The binder covers a largely helical face of an anti-anti-sigma factor, where a short acidic loop lies beside a stretch of exposed leucine, methionine and tryptophan side chains. All structures and binding effects here are model predictions, and experiments might show otherwise.

Target: MSAAGQTGKVAIDGELNIYRAGDLKTLLQGELQRCATLEVDLAGVTEVDSAGLQVLMLAKQTARAEHRELRLVGHSPAVLEVFELLDLGAWFGDALLIAPRAAAGRA

Starting antibody Fv: VH: QITLKESGPTLVKPTQTLTLTCTFSGFDPSIELYHDSWIRQPPGKALEWLASILGEDFPVNNPSLKSRLTVTKDTSKNQVVLTMTNMDPVDTATYYCARLEYDLDTRYETIVWGQGTLVTVSS VL: DIQMTQSPSSLSTSVGDRVTITCRASQGISSDLAWYQQKPGKAPKLLIYAASTLDSGVASRFSGSGSGTDFTFTISSLQPEDVATYFCQQYKSLLWTFGQGTKLEIK

Folding the sequences together gives this model.
Amino acid sequence: MSAAGQTGKVAIDGELNIYRAGDLKTLLQGELQRCATLEVDLAGVTEVDSAGLQVLMLAKQTARAEHRELRLVGHSPAVLEVFELLDLGAWFGDALLIAPRAAAGRA
Amino acid sequence: QITLKESGPTLVKPTQTLTLTCTFSGFDPSIELYHDSWIRQPPGKALEWLASILGEDFPVNNPSLKSRLTVTKDTSKNQVVLTMTNMDPVDTATYYCARLEYDLDTRYETIVWGQGTLVTVSS
Amino acid sequence: DIQMTQSPSSLSTSVGDRVTITCRASQGISSDLAWYQQKPGKAPKLLIYAASTLDSGVASRFSGSGSGTDFTFTISSLQPEDVATYFCQQYKSLLWTFGQGTKLEIK
């Protein structure tokens, strides 16, 4: 059965860091092999370090090399802070809130 | 075991561009997660992070110096290159490269520093 | 960025004495803190990472503790070879920042 058009989903909850990086790498690589598009839900991520970030980058690079799609969704505040600081939105290519438009408030 | 060595000029005149090269040897090619960094230390002062390159192609620069810094990597030569424009005497410092490697099997970090190279900026 | 404030800036004490150096982060860094020893003309040497984990081959008289914003580095019994400058580093952020250092001398 072809995986064409099939969207897989996986959620990451808790810390996205060196202590979980090996397990998360294995999980993402395995899930990516089962679908044409893998949606990675980051809403439950409470912390990000460089190892955790690079696991996501490695998964994205693997998807590109294998002509699959990896999408990051639901970026938590902890993830958004890192993505804004490092300008990672363009590198990953997913829609995210890049610096809230304070005009919705009193501006 | 990985070793790092900085190379480049030791004396630069104000306004000139500094180019430093970090050459890596003895690294484990199976390590997939790492980043390479440039750090400087003015005489008698704290270390200051300048820039990093994540994996092969994603540079991150210190925001206070961002327009002056370029970091590139040549994996075929095992080199990371720092370019810093418009040098000034306050940029006199020892410049280090460092690599942080993430060992996913043991879940530990390993940080290795080069020996450093003193760059003096004066007329 | 995350500022690291280290205390004291210098310390002179006797062989066999207990040495304590502190580091304070301007915002929470959980346990993403390293301690380094640096001798004149040499690159920094990693002693402790993850706030309290000794690097391989580091003498057991060195220790670290703390989390969040307040961290402590201790030498339980000072030895002559411990004369150096010691400093902390936060690596919670990829924008690494360092303490200004503590110069440790004997006598």
């Amino acid at each position: 059965m072809s995986a064409a058009g099939q969207t897989g989903k996986v959620a990451i909850d808790g810390e996205l860091n060196i202590y979980r990086a090996g397990d998360l790498k294995t999980l993402l690589q395995g899930e990516l092999q089962r679908c044409a598009t893998l949606e990675v839900d980051l809403a439950g991520v409470t912390e990000v370090d460089s190892a955790g970030l690079q696991v996501l980058m490695l998964a994205k690079q693997t998807a590109r090399a294998e002509h699959r799609e990896l999408r990051l969704v639901g970026h938590s505040p902890a993830v958004l802070e890192v993505f804004e600081l490092l300008d990672l939105g363009a590198w990953f290519g997913d829609a995210l809130l890049i610096a809230p438009r304070a005009a919705a408030g009193r501006a | 075991q990985i070793t790092l060595k900085e190379s480049g000029p030791t004396l630069v005149k104000p306004t000139q561009t500094l180019t430093l090269t970090c050459t890596f040897s003895g690294f484990d090619p199976s390590i997939e997660l790492y980043h390479d960094s440039w750090i400087r230390q003015p005489p008698g002062k704290a270390l200051e992070w300048l820039a990093s390159i994540l994996g092969e192609d994603f540079p991150v620069n210190n925001p206070s110096l961002k327009s002056r810094l370029t970091v590139t990597k040549d994996t075929s030569k095992n080199q990371v290159v720092l370019t810093m424009t418009n040098m000034d005497p306050v940029d006199t410092a020892t410049y280090y490269c460092a690599r942080l490697e993430y060992d996913l099997d043991t879940r530990y970090e390993t940080i290795v520093w080069g020996q450093g190279t003193l760059v003096t900026v004066s007329s | 960025d995350i500022q690291m404030t280290q205390s004291p800036s210098s310390l002179s004490t006797s062989v066999g004495d207990r040495v304590t150096i502190t580091c304070r982060a301007s915002q929470g860094i959980s346990s993403d803190l390293a301690w380094y020893q640096q001798k004149p003309g040499k690159a920094p040497k990693l002693l402790i990472y993850a706030a309290s984990t000794l690097d391989s081959g580091v003498a057991s008289r060195f220790s670290g503790s703390g989390s969040g914003t307040d961290f402590t580095f201790t030498i339980s019994s000072l030895q002559p070879e411990d004369v150096a400058t010691y400093f902390c580093q936060q690596y919670k952020s990829l924008l690494w920042t360092f303490g200004q250092g503590t110069k440790l001398e004997i006598k």

Numbering runs sequentially along each chain. H: and L: mark the binder's heavy and light chains, and target residues have no prefix. Each mutant is built on and compared with the reference, the best design so far.

## Mutant 1: L:Lys92Tyr

When L:Lys92Tyr is introduced into the starting design, predicted binding improves. The CDR-L3 lysine forms a salt bridge with Glu47, whereas tyrosine lies along Glu47, Val48 and Asp49 and hydrogen-bonds to the Val48 backbone. Its main chain also bonds to Ser50. Covering the loop seems worth more than pairing one charge, and this mutant becomes the reference.

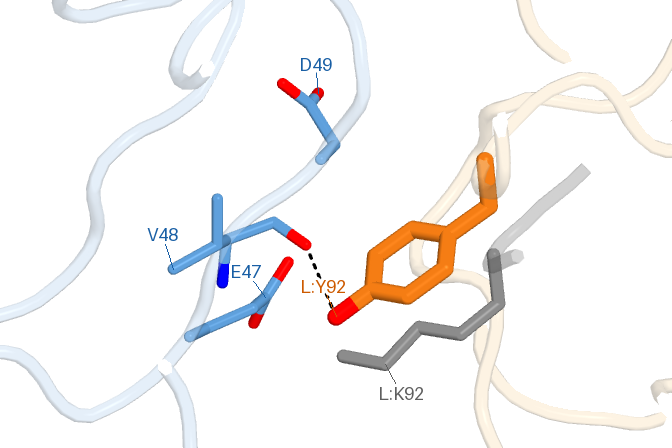
L:Lys92Tyr, with the old side chain gray, the new one orange, and target residues Glu47, Val48 and Asp49 blue. Here and below, any dashes link polar atoms that lie close in one sampled model; the text follows the consensus of the predictions, so the two can differ.

## Mutant 2: H:Leu54Val

The H:Leu54Val mutant shows better predicted binding and is carried forward. Leucine and valine both rest against Gln54 and Met57 from CDR-H2, so the contacts do not explain the gain.

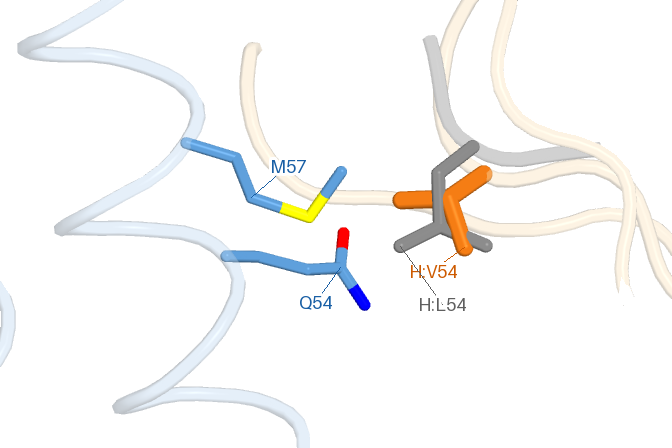
H:Leu54Val beside Gln54 and Met57.

## Mutant 3: L:Ser30Tyr

The computed effect of L:Ser30Tyr on binding is strongly negative. The CDR-L1 serine only grazes Glu47, while tyrosine leans on it and adds a hydrogen bond. Elsewhere contacts shift, with H:Glu32 leaving Leu58 and H:Phe58 reaching Phe92, so the larger side chain may nudge the whole Fv into a poorer fit.

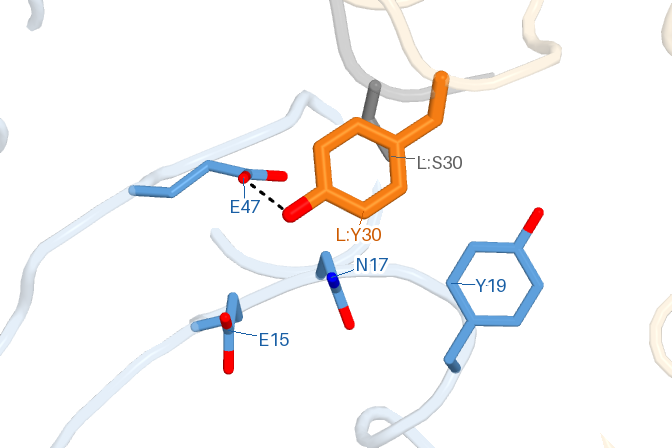
L:Ser30Tyr with Glu15, Asn17, Tyr19 and Glu47.

## Mutant 4: L:Gly28His/L:Tyr92Asn

Introducing L:Gly28His/L:Tyr92Asn weakens modelled binding. Histidine gives CDR-L1 a hydrogen bond to Glu47 that glycine lacks, but asparagine gives up the ring's hold on Glu47 and Val48, and several main-chain bonds to Ser50 disappear. The missing ring is a plausible cause, though this pair alone cannot establish it.

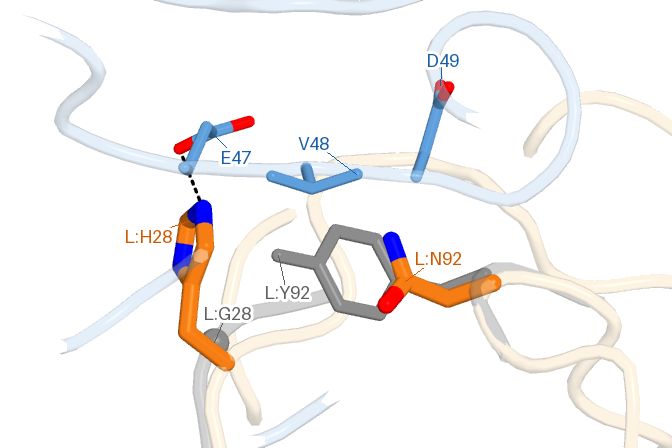
L:Gly28His/L:Tyr92Asn near Glu47, Val48 and Asp49.

## Mutant 5: H:Leu33Gln/H:Val60Tyr

The H:Leu33Gln/H:Val60Tyr mutant is predicted to bind far more poorly. In the reference, the CDR-H1 leucine sits against Gln54, Val55 and Leu58, and the CDR-H2 valine meets Leu86. The mutant cannot be placed reliably on the target, so its contacts are unknown. Added polarity at one greasy site or added bulk at the other could be responsible.

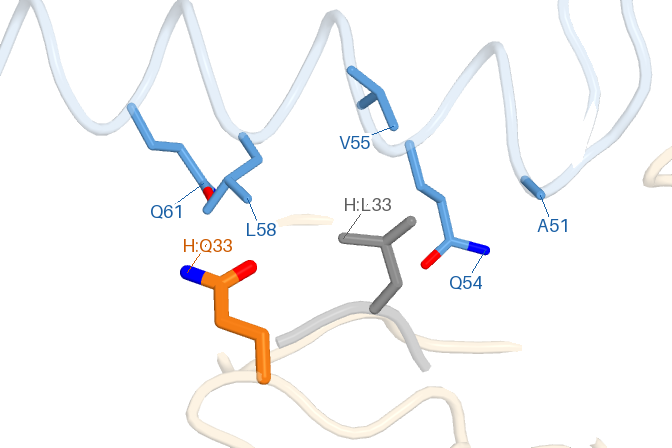
H:Leu33Gln, laid onto the reference pose, with Gln54, Val55 and Leu58.

## Mutant 6: H:Phe58Leu

H:Phe58Leu has a negative effect on predicted binding. This CDR-H2 phenylalanine spans a hydrophobic patch made of Met57, Leu88 and Trp91. Leucine keeps Met57 and Trp91 but falls short of Leu88, which suggests that the patch needs reach as well as hydrophobicity.

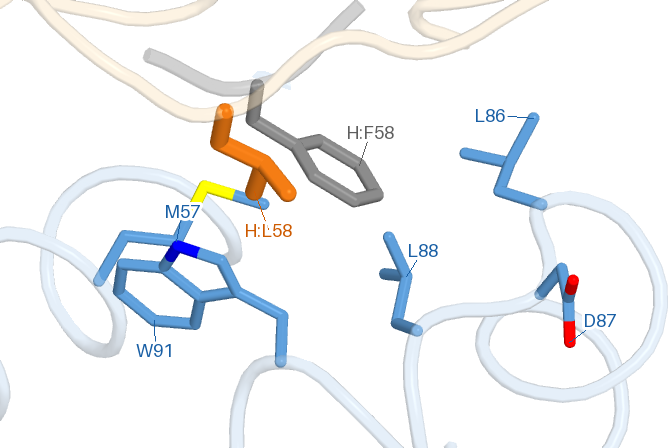
H:Phe58Leu with Met57, Leu88 and Trp91.

## Mutant 7: L:Asp32Asn

When L:Asp32Asn enters the reference, computed binding is essentially unchanged. The CDR-L1 aspartate sits against the similarly charged Asp49, and asparagine turns that encounter into a hydrogen bond. The chemistry looks better, but the repulsion apparently costs little, and the aspartate stays.

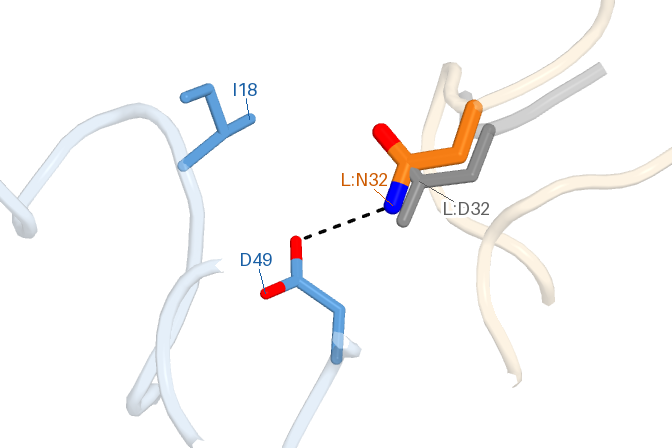
L:Asp32Asn beside Ile18 and Asp49.

## Mutant 8: H:Tyr108Asp/L:Tyr92Phe

The H:Tyr108Asp/L:Tyr92Phe mutant shows about the same predicted binding and is not kept. The CDR-H3 position has no lasting target contact with either side chain. L:Phe92 still covers Glu47, Val48 and Asp49 without tyrosine's hydrogen bond to the Val48 backbone, so the hydroxyl looks dispensable, unless the replacements offset each other.

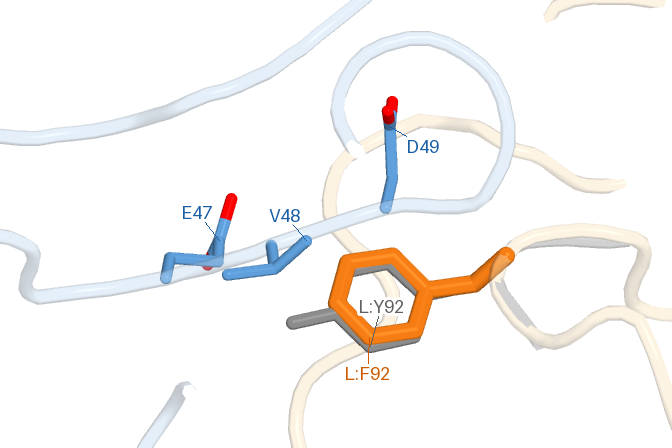
L:Tyr92Phe with Glu47, Val48 and Asp49.

## Mutant 9: L:Tyr92Ile

The modelled effect of L:Tyr92Ile on binding is negative. Isoleucine still touches Val48 and Asp49 and preserves the main-chain bonds to Ser50, but loses Glu47 and the hydrogen bond to Val48. A branched aliphatic group probably covers this loop less well than a flat ring.

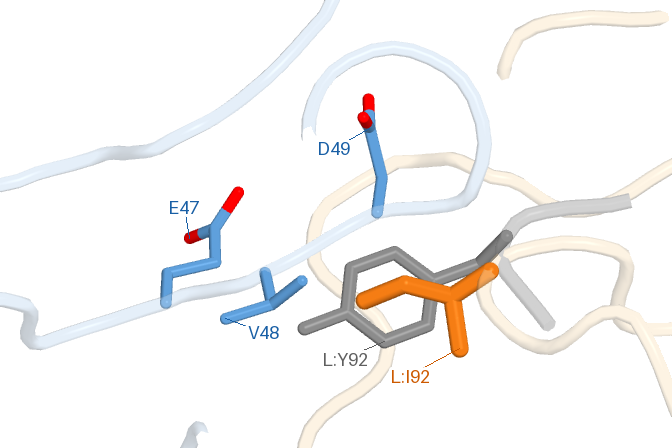
L:Tyr92Ile alongside Glu47, Val48 and Asp49.

## Mutant 10: L:Tyr92Asn

With L:Tyr92Asn introduced alone, predicted binding weakens. Of the tyrosine's contacts, only the backbone-to-backbone bond with Ser50 survives. The replacement is therefore unfavorable even without L:Gly28His, again pointing to the value of the ring.

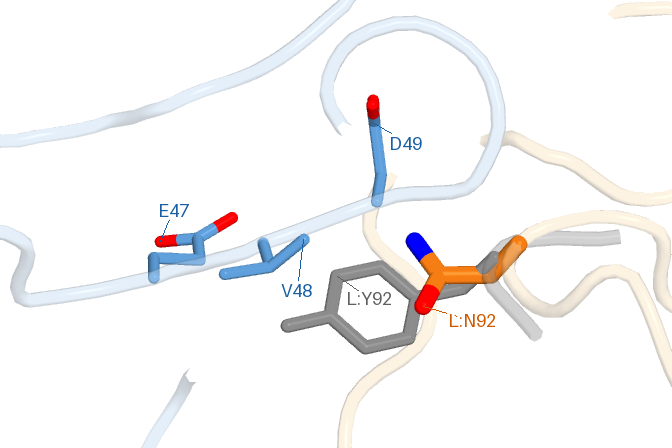
L:Tyr92Asn with Glu47, Val48 and Asp49.

## Mutant 11: H:Phe58Ala/L:Ser93Lys

The H:Phe58Ala/L:Ser93Lys mutant shows much poorer computed binding. Alanine abandons Leu88 and Trp91 and scarcely reaches Met57, while the CDR-L3 lysine loses the serine's glancing contact with Ser50. Uncovering the hydrophobic patch fits the result for H:Phe58Leu, although the lysine may share the blame.

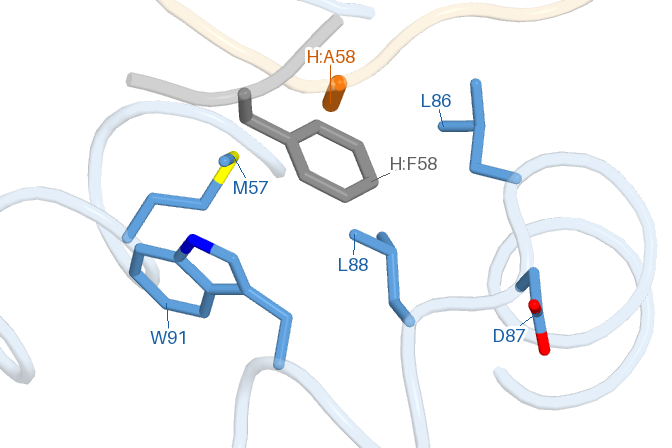
H:Phe58Ala with Met57, Leu88 and Trp91.

## Mutant 12: L:Asp32Arg/L:Leu95Met

The effect of L:Asp32Arg/L:Leu95Met on predicted binding is neutral, and the reference stands. Arginine trades the aspartate's contact with Asp49 for one with Ile18. In CDR-L3, methionine holds Leu85 but lets go of Leu86. Once more, a mutant lacking the like-charge pair shows no net benefit.

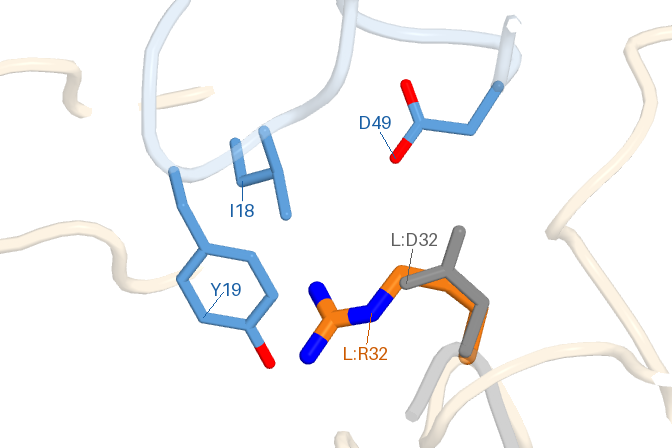
L:Asp32Arg near Ile18, Tyr19 and Asp49.

## Mutant 13: H:Ser30Asp

Introducing H:Ser30Asp leaves modelled binding essentially unchanged. Neither side chain engages the target consistently from this CDR-H1 position, so the new charge presumably has little to act on. The serine stays.

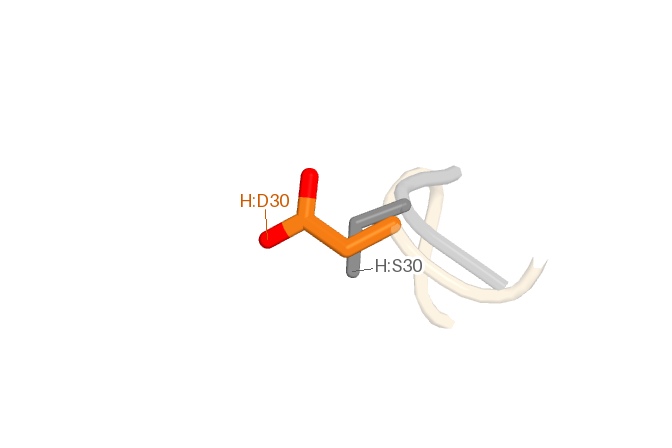
H:Ser30Asp, with no target residue close enough to draw.

## Mutant 14: H:Leu104Lys

The H:Leu104Lys mutant is predicted to bind more poorly. The CDR-H3 leucine lies across Ala21, Gly22 and Lys25, where small residues leave the helix surface accessible. Lysine loses Ala21 and brings its positive charge near Lys25, so both looser packing and repulsion may contribute.

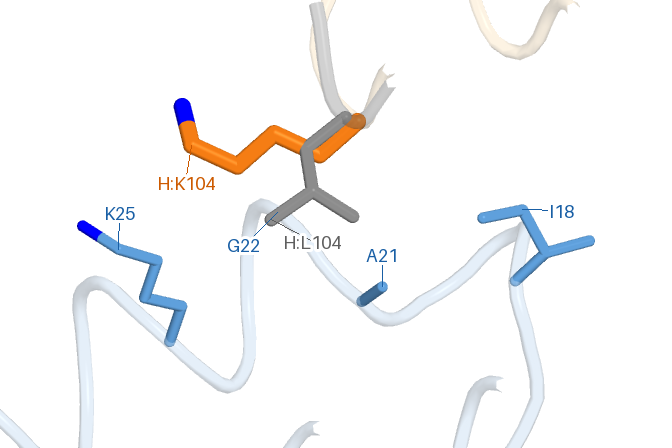
H:Leu104Lys with Ile18, Ala21, Gly22 and Lys25.

## Mutant 15: H:His35Gln/L:Tyr92Phe

The computed effect of H:His35Gln/L:Tyr92Phe on binding is positive, and both replacements enter the reference. The CDR-H1 histidine hydrogen-bonds to Gln54, which glutamine merely brushes. Phenylalanine keeps a ring on the acidic loop, while L:Ser93 gains a main-chain bond to Ser50 and L:Leu94 reaches Leu53.

CDR-L3 may thus be better seated. The neutral result with L:Tyr92Phe in mutant 8 hints that the glutamine matters, but neither replacement is tested alone, so the gain belongs to the pair.

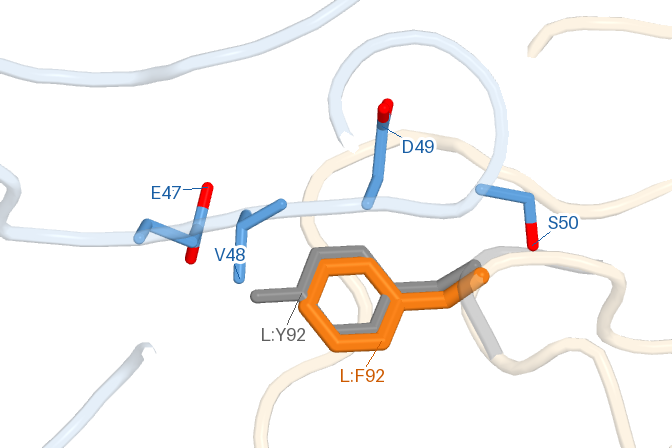
L:Tyr92Phe with Glu47, Val48, Asp49 and Ser50.

## Mutant 16: H:Leu33Asn

When H:Leu33Asn is introduced into this reference, predicted binding weakens. Asparagine hydrogen-bonds to the Gln54 backbone but surrenders the leucine's packing against Gln54, Val55 and Leu58. This helix face seems to prefer a nonpolar partner, a reading also consistent with mutant 5.

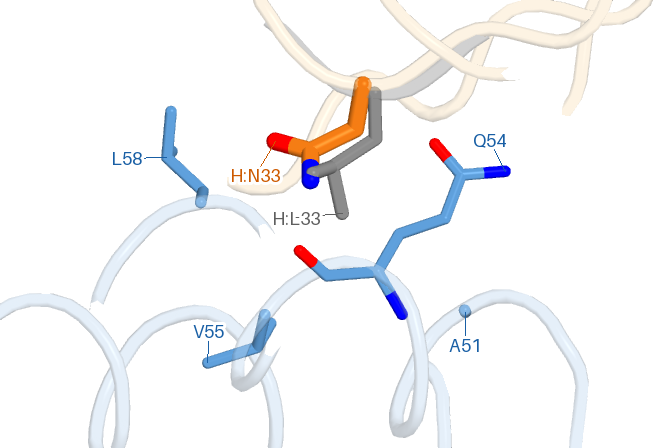
H:Leu33Asn beside Ala51, Gln54, Val55 and Leu58.

## Mutant 17: H:Tyr34Phe

The H:Tyr34Phe mutant shows essentially unchanged modelled binding and is not carried forward. This CDR-H1 residue bonds to Gln54 through its main chain in both forms, which is probably why removing the hydroxyl matters little.

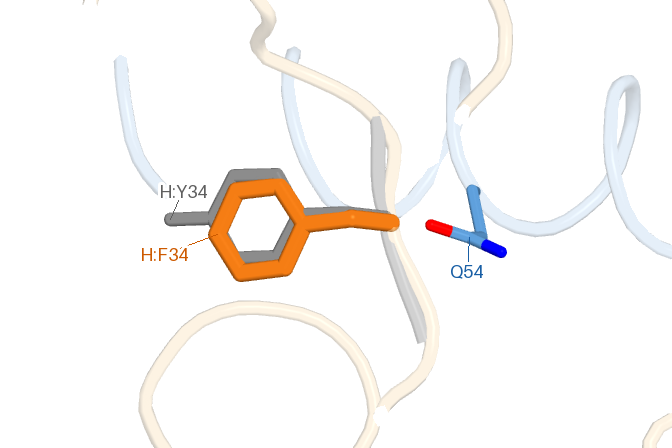
H:Tyr34Phe next to Gln54.

## Mutant 18: H:Arg107Tyr

The predicted effect of H:Arg107Tyr on binding is neutral. The CDR-H3 arginine rests on Tyr19, and tyrosine keeps that contact while extending to Ile18. The extra contact brings no evident advantage, so the arginine remains.

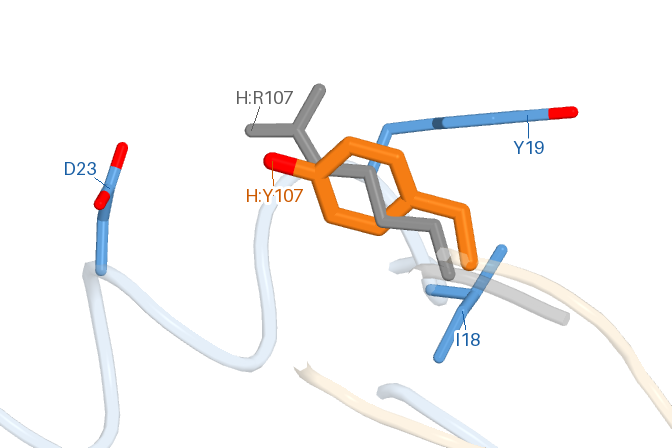
H:Arg107Tyr with Ile18, Tyr19 and Asp23.

## What this target wants from a binder

The best design in the series is mutant 15, which differs from the start by H:His35Gln/H:Leu54Val/L:Lys92Phe. Its predicted binding is far better than the start's, and its interface is modelled with confidence.

Final Fv: VH: QITLKESGPTLVKPTQTLTLTCTFSGFDPSIELYQDSWIRQPPGKALEWLASIVGEDFPVNNPSLKSRLTVTKDTSKNQVVLTMTNMDPVDTATYYCARLEYDLDTRYETIVWGQGTLVTVSS VL: DIQMTQSPSSLSTSVGDRVTITCRASQGISSDLAWYQQKPGKAPKLLIYAASTLDSGVASRFSGSGSGTDFTFTISSLQPEDVATYFCQQYFSLLWTFGQGTKLEIK

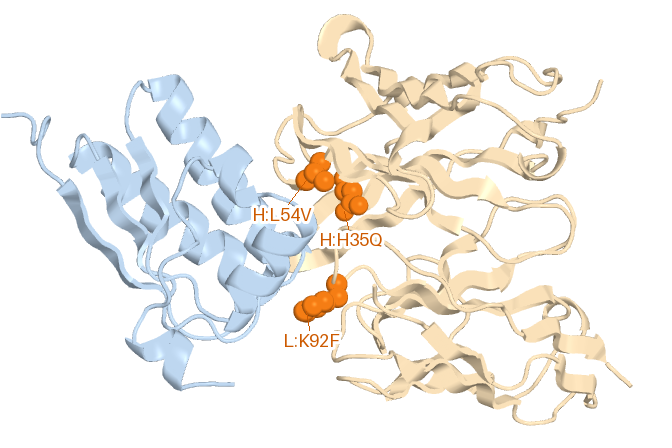
The final complex, with the target pale blue, the binder pale orange, and the side chains that differ from the start as orange spheres.

The predictions favor an aromatic ring at L:92, lying along Glu47, Val48 and Asp49 while the CDR-L3 main chain bonds to Ser50. They also favor nonpolar side chains on the helices: H:Phe58 across Met57, Leu88 and Trp91, H:Leu33 against Gln54, Val55 and Leu58, and H:Leu104 over Ala21 and Gly22. Valine is preferred to leucine at H:54, and glutamine at H:35 is supported only in combination with L:Phe92.

The same predictions argue against removing the ring at L:92, shrinking H:58, making H:33 polar, putting lysine at H:104 or placing a bulky tyrosine at L:30. The replacements tried at L:32, H:30, H:34 and H:107 make little difference. On this surface, a new hydrogen bond or salt bridge is not expected to make up for lost packing.